An exposed protein surface poses a mixed chemical problem: a partner must satisfy backbone hydrogen-bonding groups, cover nonpolar side chains and accommodate charged ones, all in competition with water. Here the surface belongs to a DUF5701 family protein from the Terrabacteria group, possibly a single domain of it, and the partner is a 65-residue minibinder. All structures are predictions, and every verdict on binding is computed from their interfaces rather than measured.

Target sequence: MAPYRPIEQVVLPRPDAYLLLDVDRGEEFRGVRPEEALPTVLGRGRSPLTIEEGVAVVTHTPELLEKNRCFMLSGSRRGDRRVPAMWISERAPKLGWCWDGNPHDWLGVASAGSRRG

Starting binder: VALEFPSKSARRALREARRAIEEEGARNAAVVIRDEDPEDDEGWRSVAHLNDDGRLRRVRFRLEQ

Predicted starting complex, target first:
């Protein structure tokens, strides 16, 4: 029962506080299986968000998380097929997960252009 | 939710985020705090982040589907 950790392809800055730049919620990946979307994100030179990064982004820019405009946080995994996601339920942000083989037409795949630390 | 005062590195990062947007053309920026707590015994995860007002918060989430 491993905790969620950054995936191998995510390289985090060394400092305990760093910048995440050029964040996009990846609406083009709505309806695409998370497992199929991740290679495309990486192939564009972008990096998927970790759980911690998703929480930070929603705090800084709450409008990025809207009902029906939510996103996966494919940068954190626990060694199984679960992919973290943030959405809105009961008028509040929620942190949960979805199967990497299941497409959802209301979940994008969040990514960033760079990290600066 | 408990409010804490941000560290020196967190305050610096917040200033740099503003600079990146206003002066360097970044579309957006967020300050991320690497304060990782493993999931506890009931699936709760504690995540630290920096509010818009510059204060550090720790929020607990339970993973749901």

In the starting model, the binder's first strand pairs with the target backbone at Tyr18 and Leu20. Its third strand lies against the target helix that begins at Ile51, and its tail reaches target Leu95 and Trp97. All mutations are in the binder, and each mutant is compared with the parent, meaning the best design so far.

Computed against the parent, p.Arg27Lys is flat for binding. The binder's loop arginine forms a salt bridge with target Asp24 but also sits near the like charge of target Arg46. Lysine has neither contact, and its backbone hydrogen-bonds to target Asp22. Losing an attraction together with a repulsion may leave the balance unchanged.

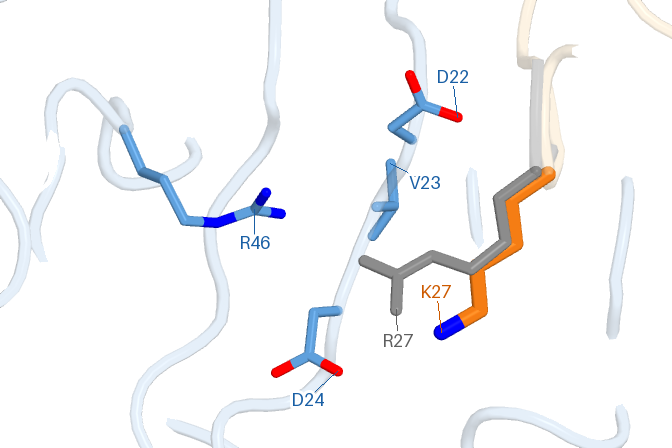
The p.Arg27Lys site near target Asp22, Val23, Asp24 and Arg46, with the old side chain gray, the new one orange and target residues blue. Dashes in these pictures mark polar contacts in a single prediction; some don't hold up in repeat predictions, and the text doesn't count them.

The p.Val32Asp variant is dropped, as it is predicted to bind far worse. Valine sits in the binder's first strand, pairing its backbone with target Tyr18 and packing against target Tyr18, Leu20, Glu52 and Glu53. The mutant cannot be placed with confidence. A carboxylate here would probably have to shed water beside two acidic residues, and aspartate also suits strands poorly.

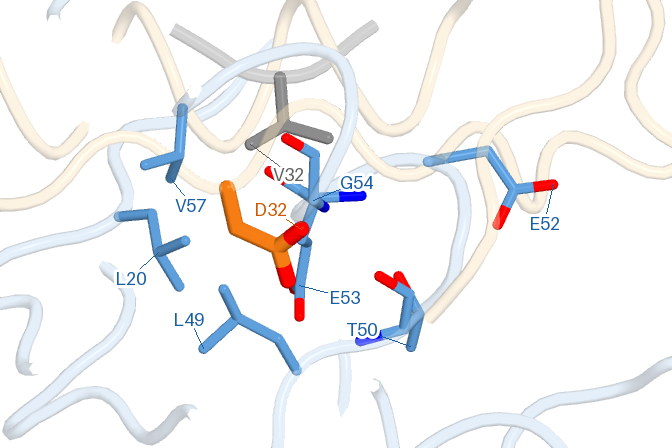
The p.Val32Asp variant laid onto the parent's pose, near target Leu20, Glu52, Glu53 and Val57.

Relative to the parent, p.Glu24Asp is predicted to be detrimental to binding. The glutamate, on the binder's helix, forms a salt bridge with target Arg116, whereas the aspartate mutant yields no reliable complex. The charge is the same but the chain is one methylene shorter, so reach may be what is missing.

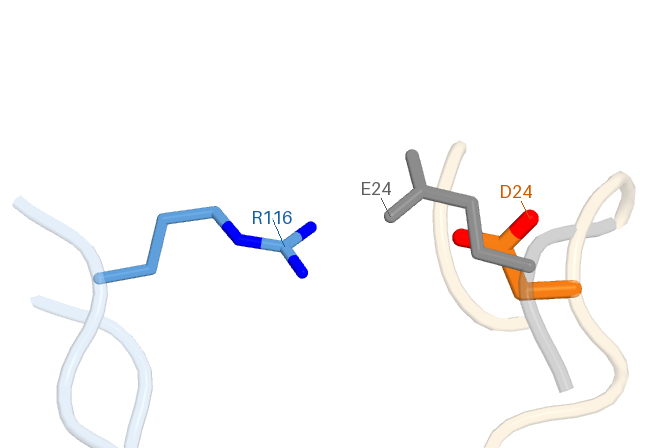
The p.Glu24Asp site with target Arg116.

For p.Gln65Glu, the computed effect on binding is negative. The binder's terminal glutamine rests on target Trp97, and with glutamate the model no longer settles on a trustworthy arrangement. The two side chains have nearly the same shape, which suggests that the added charge is unwelcome against the indole ring.

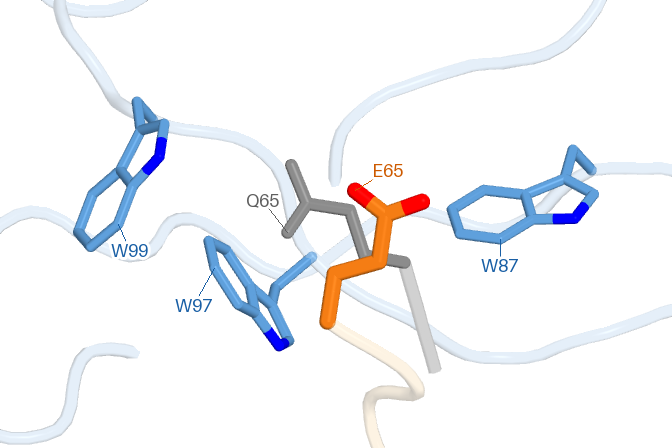
The p.Gln65Glu variant laid onto the parent's pose, near target Trp87, Trp97 and Trp99.

The p.Asp52Arg variant is a keeper, predicted to bind better, and becomes the parent. Aspartate in this binder loop only grazes target His60. Arginine lies against that histidine and forms a salt bridge with target Glu63. Its length and positive charge plausibly outweigh the backbone-mediated hydrogen bonds lost between binder Val31 and target His60, and between binder Arg45 and target Tyr4.

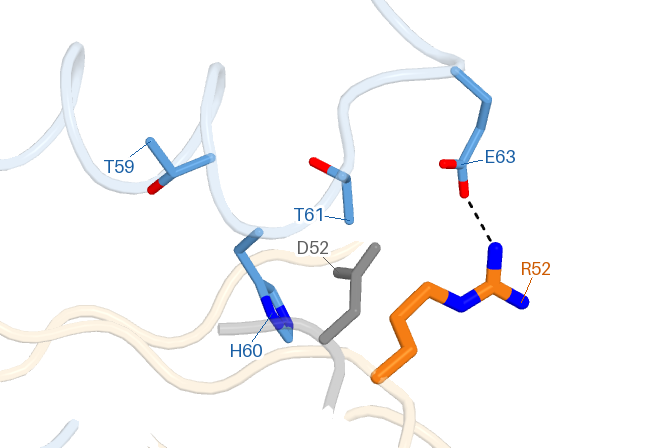
The p.Asp52Arg site with target Thr59, His60, Thr61 and Glu63.

Modelling finds p.Asp40Glu greatly beneficial for binding, and it is carried forward. Aspartate, in the binder's second strand, has no lasting contact with the target. Glutamate packs against target Pro3 and hydrogen-bonds to the backbone of target Tyr4, so the extra methylene seems to bring the target's N-terminal loop within reach. The wider interface shifts too: binder Ala30 and Val32 gain target Ala56 while giving up target Val57 and Leu20, respectively.

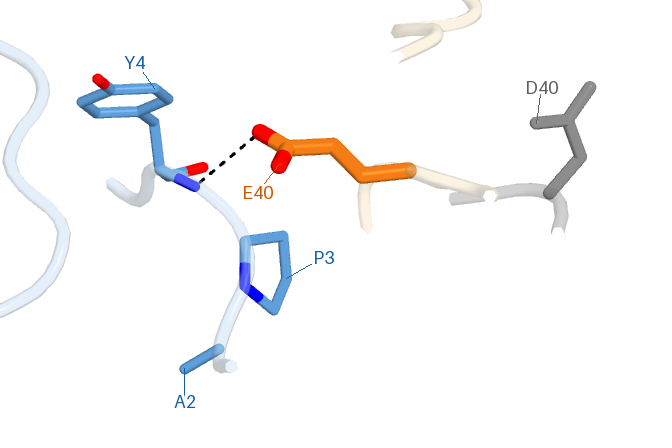
The p.Asp40Glu site, with the old binder laid onto the new pose, near target Ala2, Pro3 and Tyr4.

Computed against the parent, the pair p.Ala20Leu and p.Leu63Phe is flat for binding and is not retained. On the binder's helix, leucine packs against target Leu21, which alanine scarcely reaches. In the tail, phenylalanine keeps leucine's contacts with target Tyr4 and Leu95 and adds target Ile51 and Gly96. However, the salt bridge from binder Glu24 to target Arg116 disappears among other shifts. Gains and losses may cancel, and neither mutation can be judged alone.

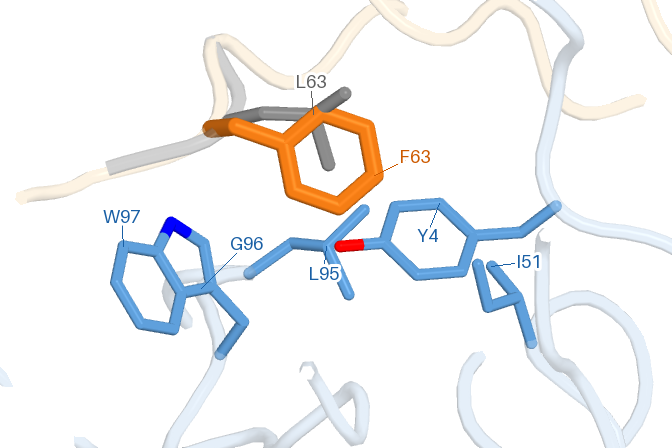
The p.Leu63Phe site with target Tyr4, Ile51, Leu95, Gly96 and Trp97.

The p.Ala13Phe variant is set aside, with much weaker predicted binding. The small alanine on the binder's helix packs against target Ala17, while the phenylalanine mutant has no dependable placement. A rigid aromatic ring may simply be too bulky for the space between this helix and the target strand.

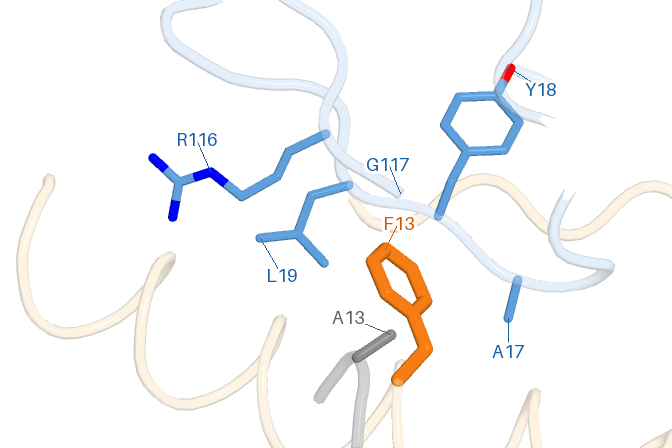
The p.Ala13Phe variant laid onto the parent's pose, near target Ala17, Tyr18, Leu19 and Arg116.

Relative to the parent, p.Glu64Val is expected to weaken binding. Glutamate in the binder's tail packs on target Trp87 and pairs its backbone with target Leu95. Valine keeps both contacts and adds target Lys94, so the local contacts do not explain the decline. Farther away the changes are mixed, with binder Val32 exchanging target Glu52 for Leu20 and binder Ala30 leaving target Ala56.

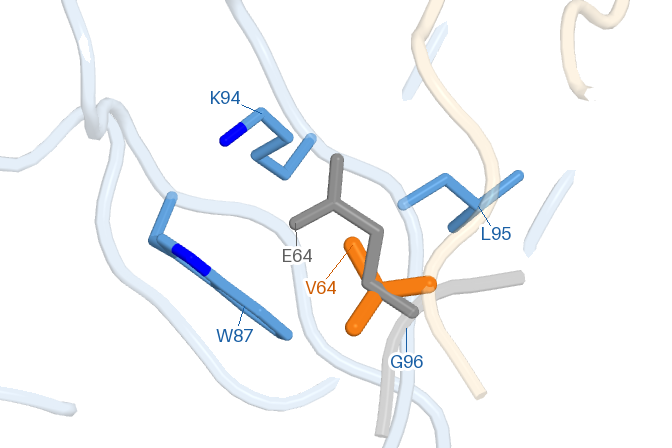
The p.Glu64Val site with target Trp87, Lys94, Leu95 and Gly96.

The computed result for p.Arg45Phe is negative for binding. In this parent, the arginine on the binder's third strand packs against target Ile51 and Leu95, hydrogen-bonds to the backbone of target Tyr4 and forms a salt bridge with target Glu52. Phenylalanine preserves only the packing. The site appears to need both parts of arginine, the hydrocarbon stem and the charged tip.

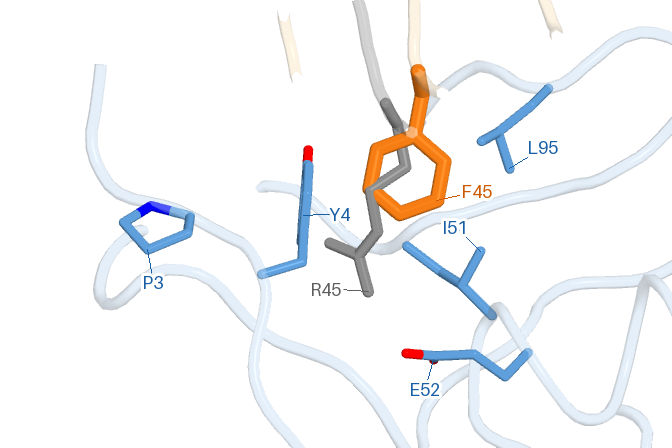
The p.Arg45Phe site with target Pro3, Tyr4, Ile51, Glu52 and Leu95.

The p.Val47Gln variant is modelled to bind worse and is dropped. Valine, also on the binder's third strand, packs against target Glu52 and Val55. Glutamine does the same and adds a hydrogen bond to the backbone of target Glu52, but binder Ala30 loses target Ala56 and His60. The longer polar chain may disturb the fit against the target helix by more than its new bond repays.

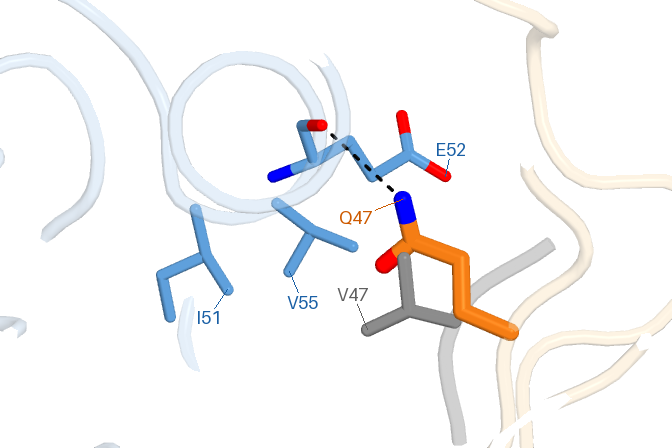
The p.Val47Gln site with target Ile51, Glu52 and Val55.

Compared with the parent, p.Leu63Gln is predicted to be detrimental. Leucine in the binder's tail packs against target Tyr4 and Leu95, whereas glutamine merely brushes the latter. Binder Glu40 also loses its hydrogen bond to target Tyr4, and binder Gln65 leaves target Trp97. A nonpolar side chain here seems to anchor the binder to both stretches of the target.

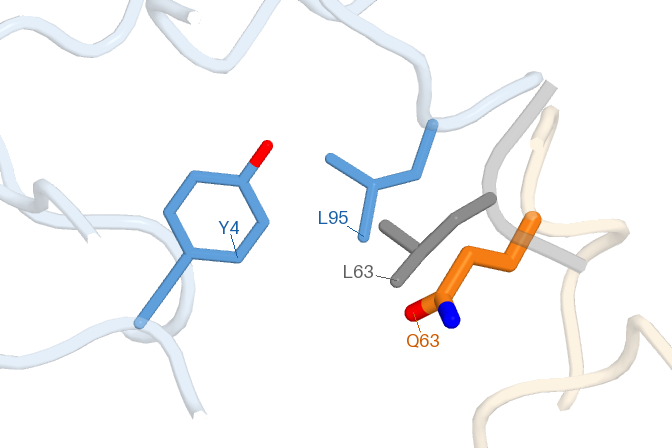
The p.Leu63Gln site with target Tyr4 and Leu95.

Computed against the parent, p.Ala13Leu is positive for binding and is carried forward. Like alanine, leucine on the binder's helix packs against target Ala17. Binder Phe5 now joins it there and binder Arg27 gains a salt bridge to target Asp22, although the helix loses contacts with target Leu19. Leucine plausibly fills space that alanine leaves empty, while being smaller and more adaptable than phenylalanine.

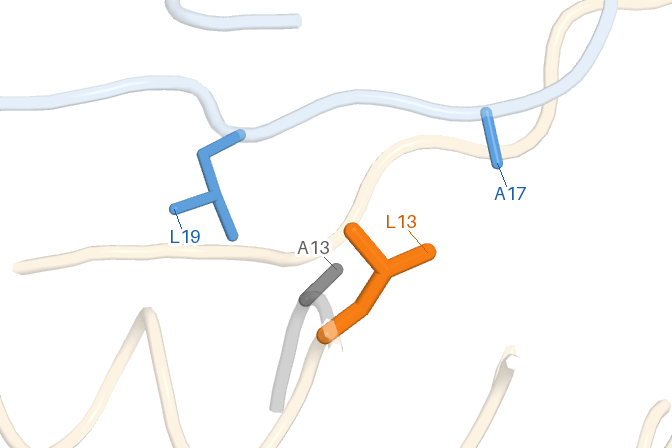
The p.Ala13Leu site with target Ala17 and Leu19.

The p.Asp37Asn variant brings no predicted gain or loss, and the parent stands. Aspartate in this binder loop makes only glancing contact with target Arg5, and asparagine has no persistent partner. A charge so loosely engaged probably contributes little.

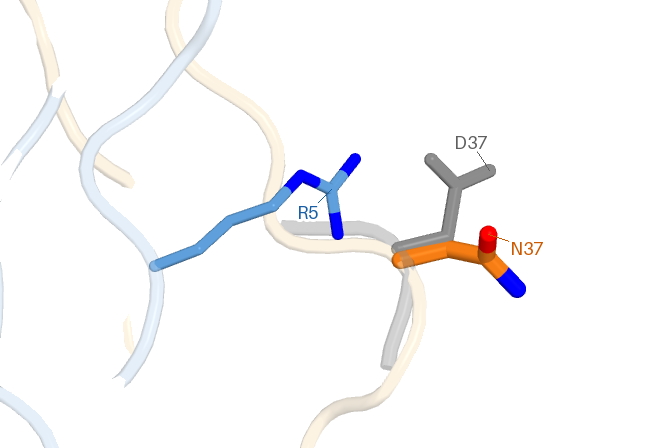
The p.Asp37Asn site with target Arg5.

Relative to the parent, p.Phe61Tyr is expected to be neutral for binding and is not adopted. Phenylalanine on the binder's fourth strand packs against target Val55, Lys94 and Leu95. Tyrosine keeps the valine and leucine contacts, and its hydroxyl finds no hydrogen-bonding partner on the target. The shared aromatic ring seems to do the work.

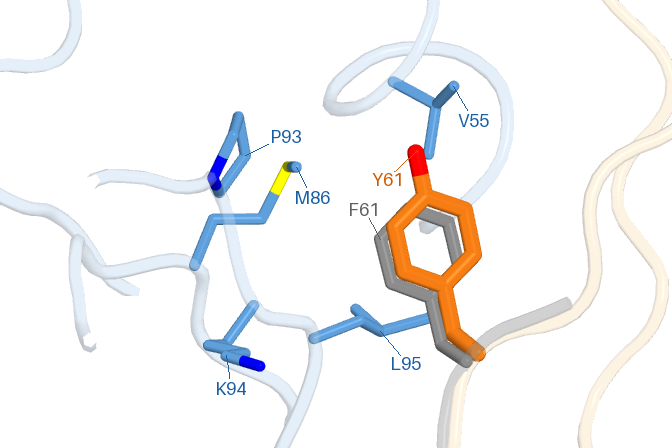
The p.Phe61Tyr site with target Val55, Met86, Pro93, Lys94 and Leu95.

Together, p.Asn51Thr and p.Glu64Gln are computed to be positive for binding, and both enter the parent. At the end of the binder's third strand, threonine skims target Thr59 and His60 just as asparagine does. In the tail, glutamine keeps the backbone pairing, which in this parent is with target Trp97, but gives up packing on target Trp87. These contacts do not account for the gain, and neither mutation can be credited separately.

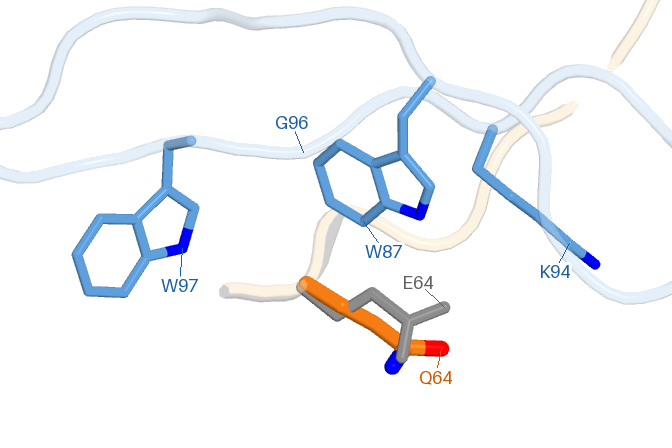
The p.Glu64Gln site with target Trp87, Lys94, Gly96 and Trp97.

The variant combining p.Leu13Met and p.Phe61Val is predicted to bind worse and is dropped. Methionine extends the binder helix's contact from target Ala17 to Tyr18 and Leu19. Valine retains only target Leu95 from a patch where phenylalanine also covers target Val55, Met86 and Lys94. Uncovering this largely nonpolar surface is a plausible cause, though methionine may share the responsibility.

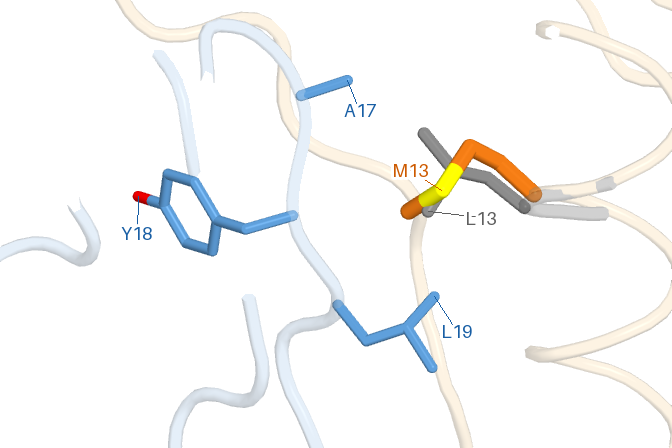
The p.Leu13Met site with target Ala17, Tyr18 and Leu19.

The best design overall therefore carries p.Ala13Leu, p.Asp40Glu, p.Asn51Thr, p.Asp52Arg and p.Glu64Gln. Its interface is modelled with confidence, and it is predicted to bind far better than the starting design.

Final binder: VALEFPSKSARRLLREARRAIEEEGARNAAVVIRDEDPEEDEGWRSVAHLTRDGRLRRVRFRLQQ

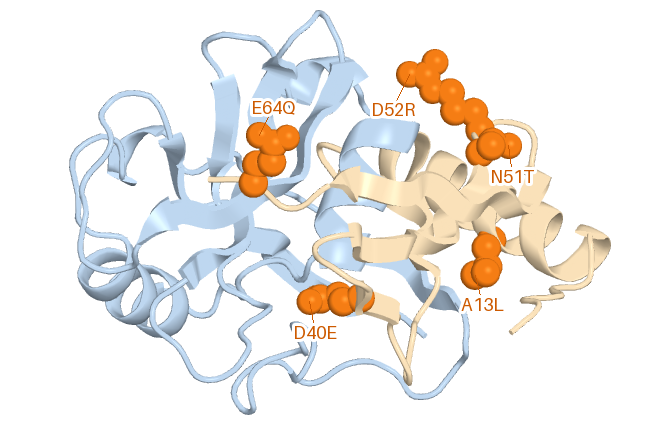
The final complex, with the target pale blue, the binder pale orange and side chains that differ from the start shown as orange spheres.

For this target, the predictions favor a binder that pairs its backbone with target Tyr18, Leu20 and Asp22 and supports that pairing with well-fitted nonpolar side chains. Compact valines suit binder positions 32 and 47 against the target helix, and leucine suits position 13 against target Ala17. An aromatic ring at binder position 61 covers target Val55 and Leu95, while a hydrophobic residue at 63 spans target Tyr4 and Leu95.

Around this core, the models prefer long polar side chains. Binder Glu40 reaches the target's N-terminal loop, Glu24 pairs with target Arg116, and Arg45 pairs with target Glu52. Binder Arg52 lies against target His60, a contact that persists in the final model although its salt bridge does not, and neutral Gln65 rests on target Trp97. The predictions argue against acids at binder positions 32 and 65, shorter acids at 24 and 40, glutamine at 47 and 63, phenylalanine at 13 and 45, and valine at 64.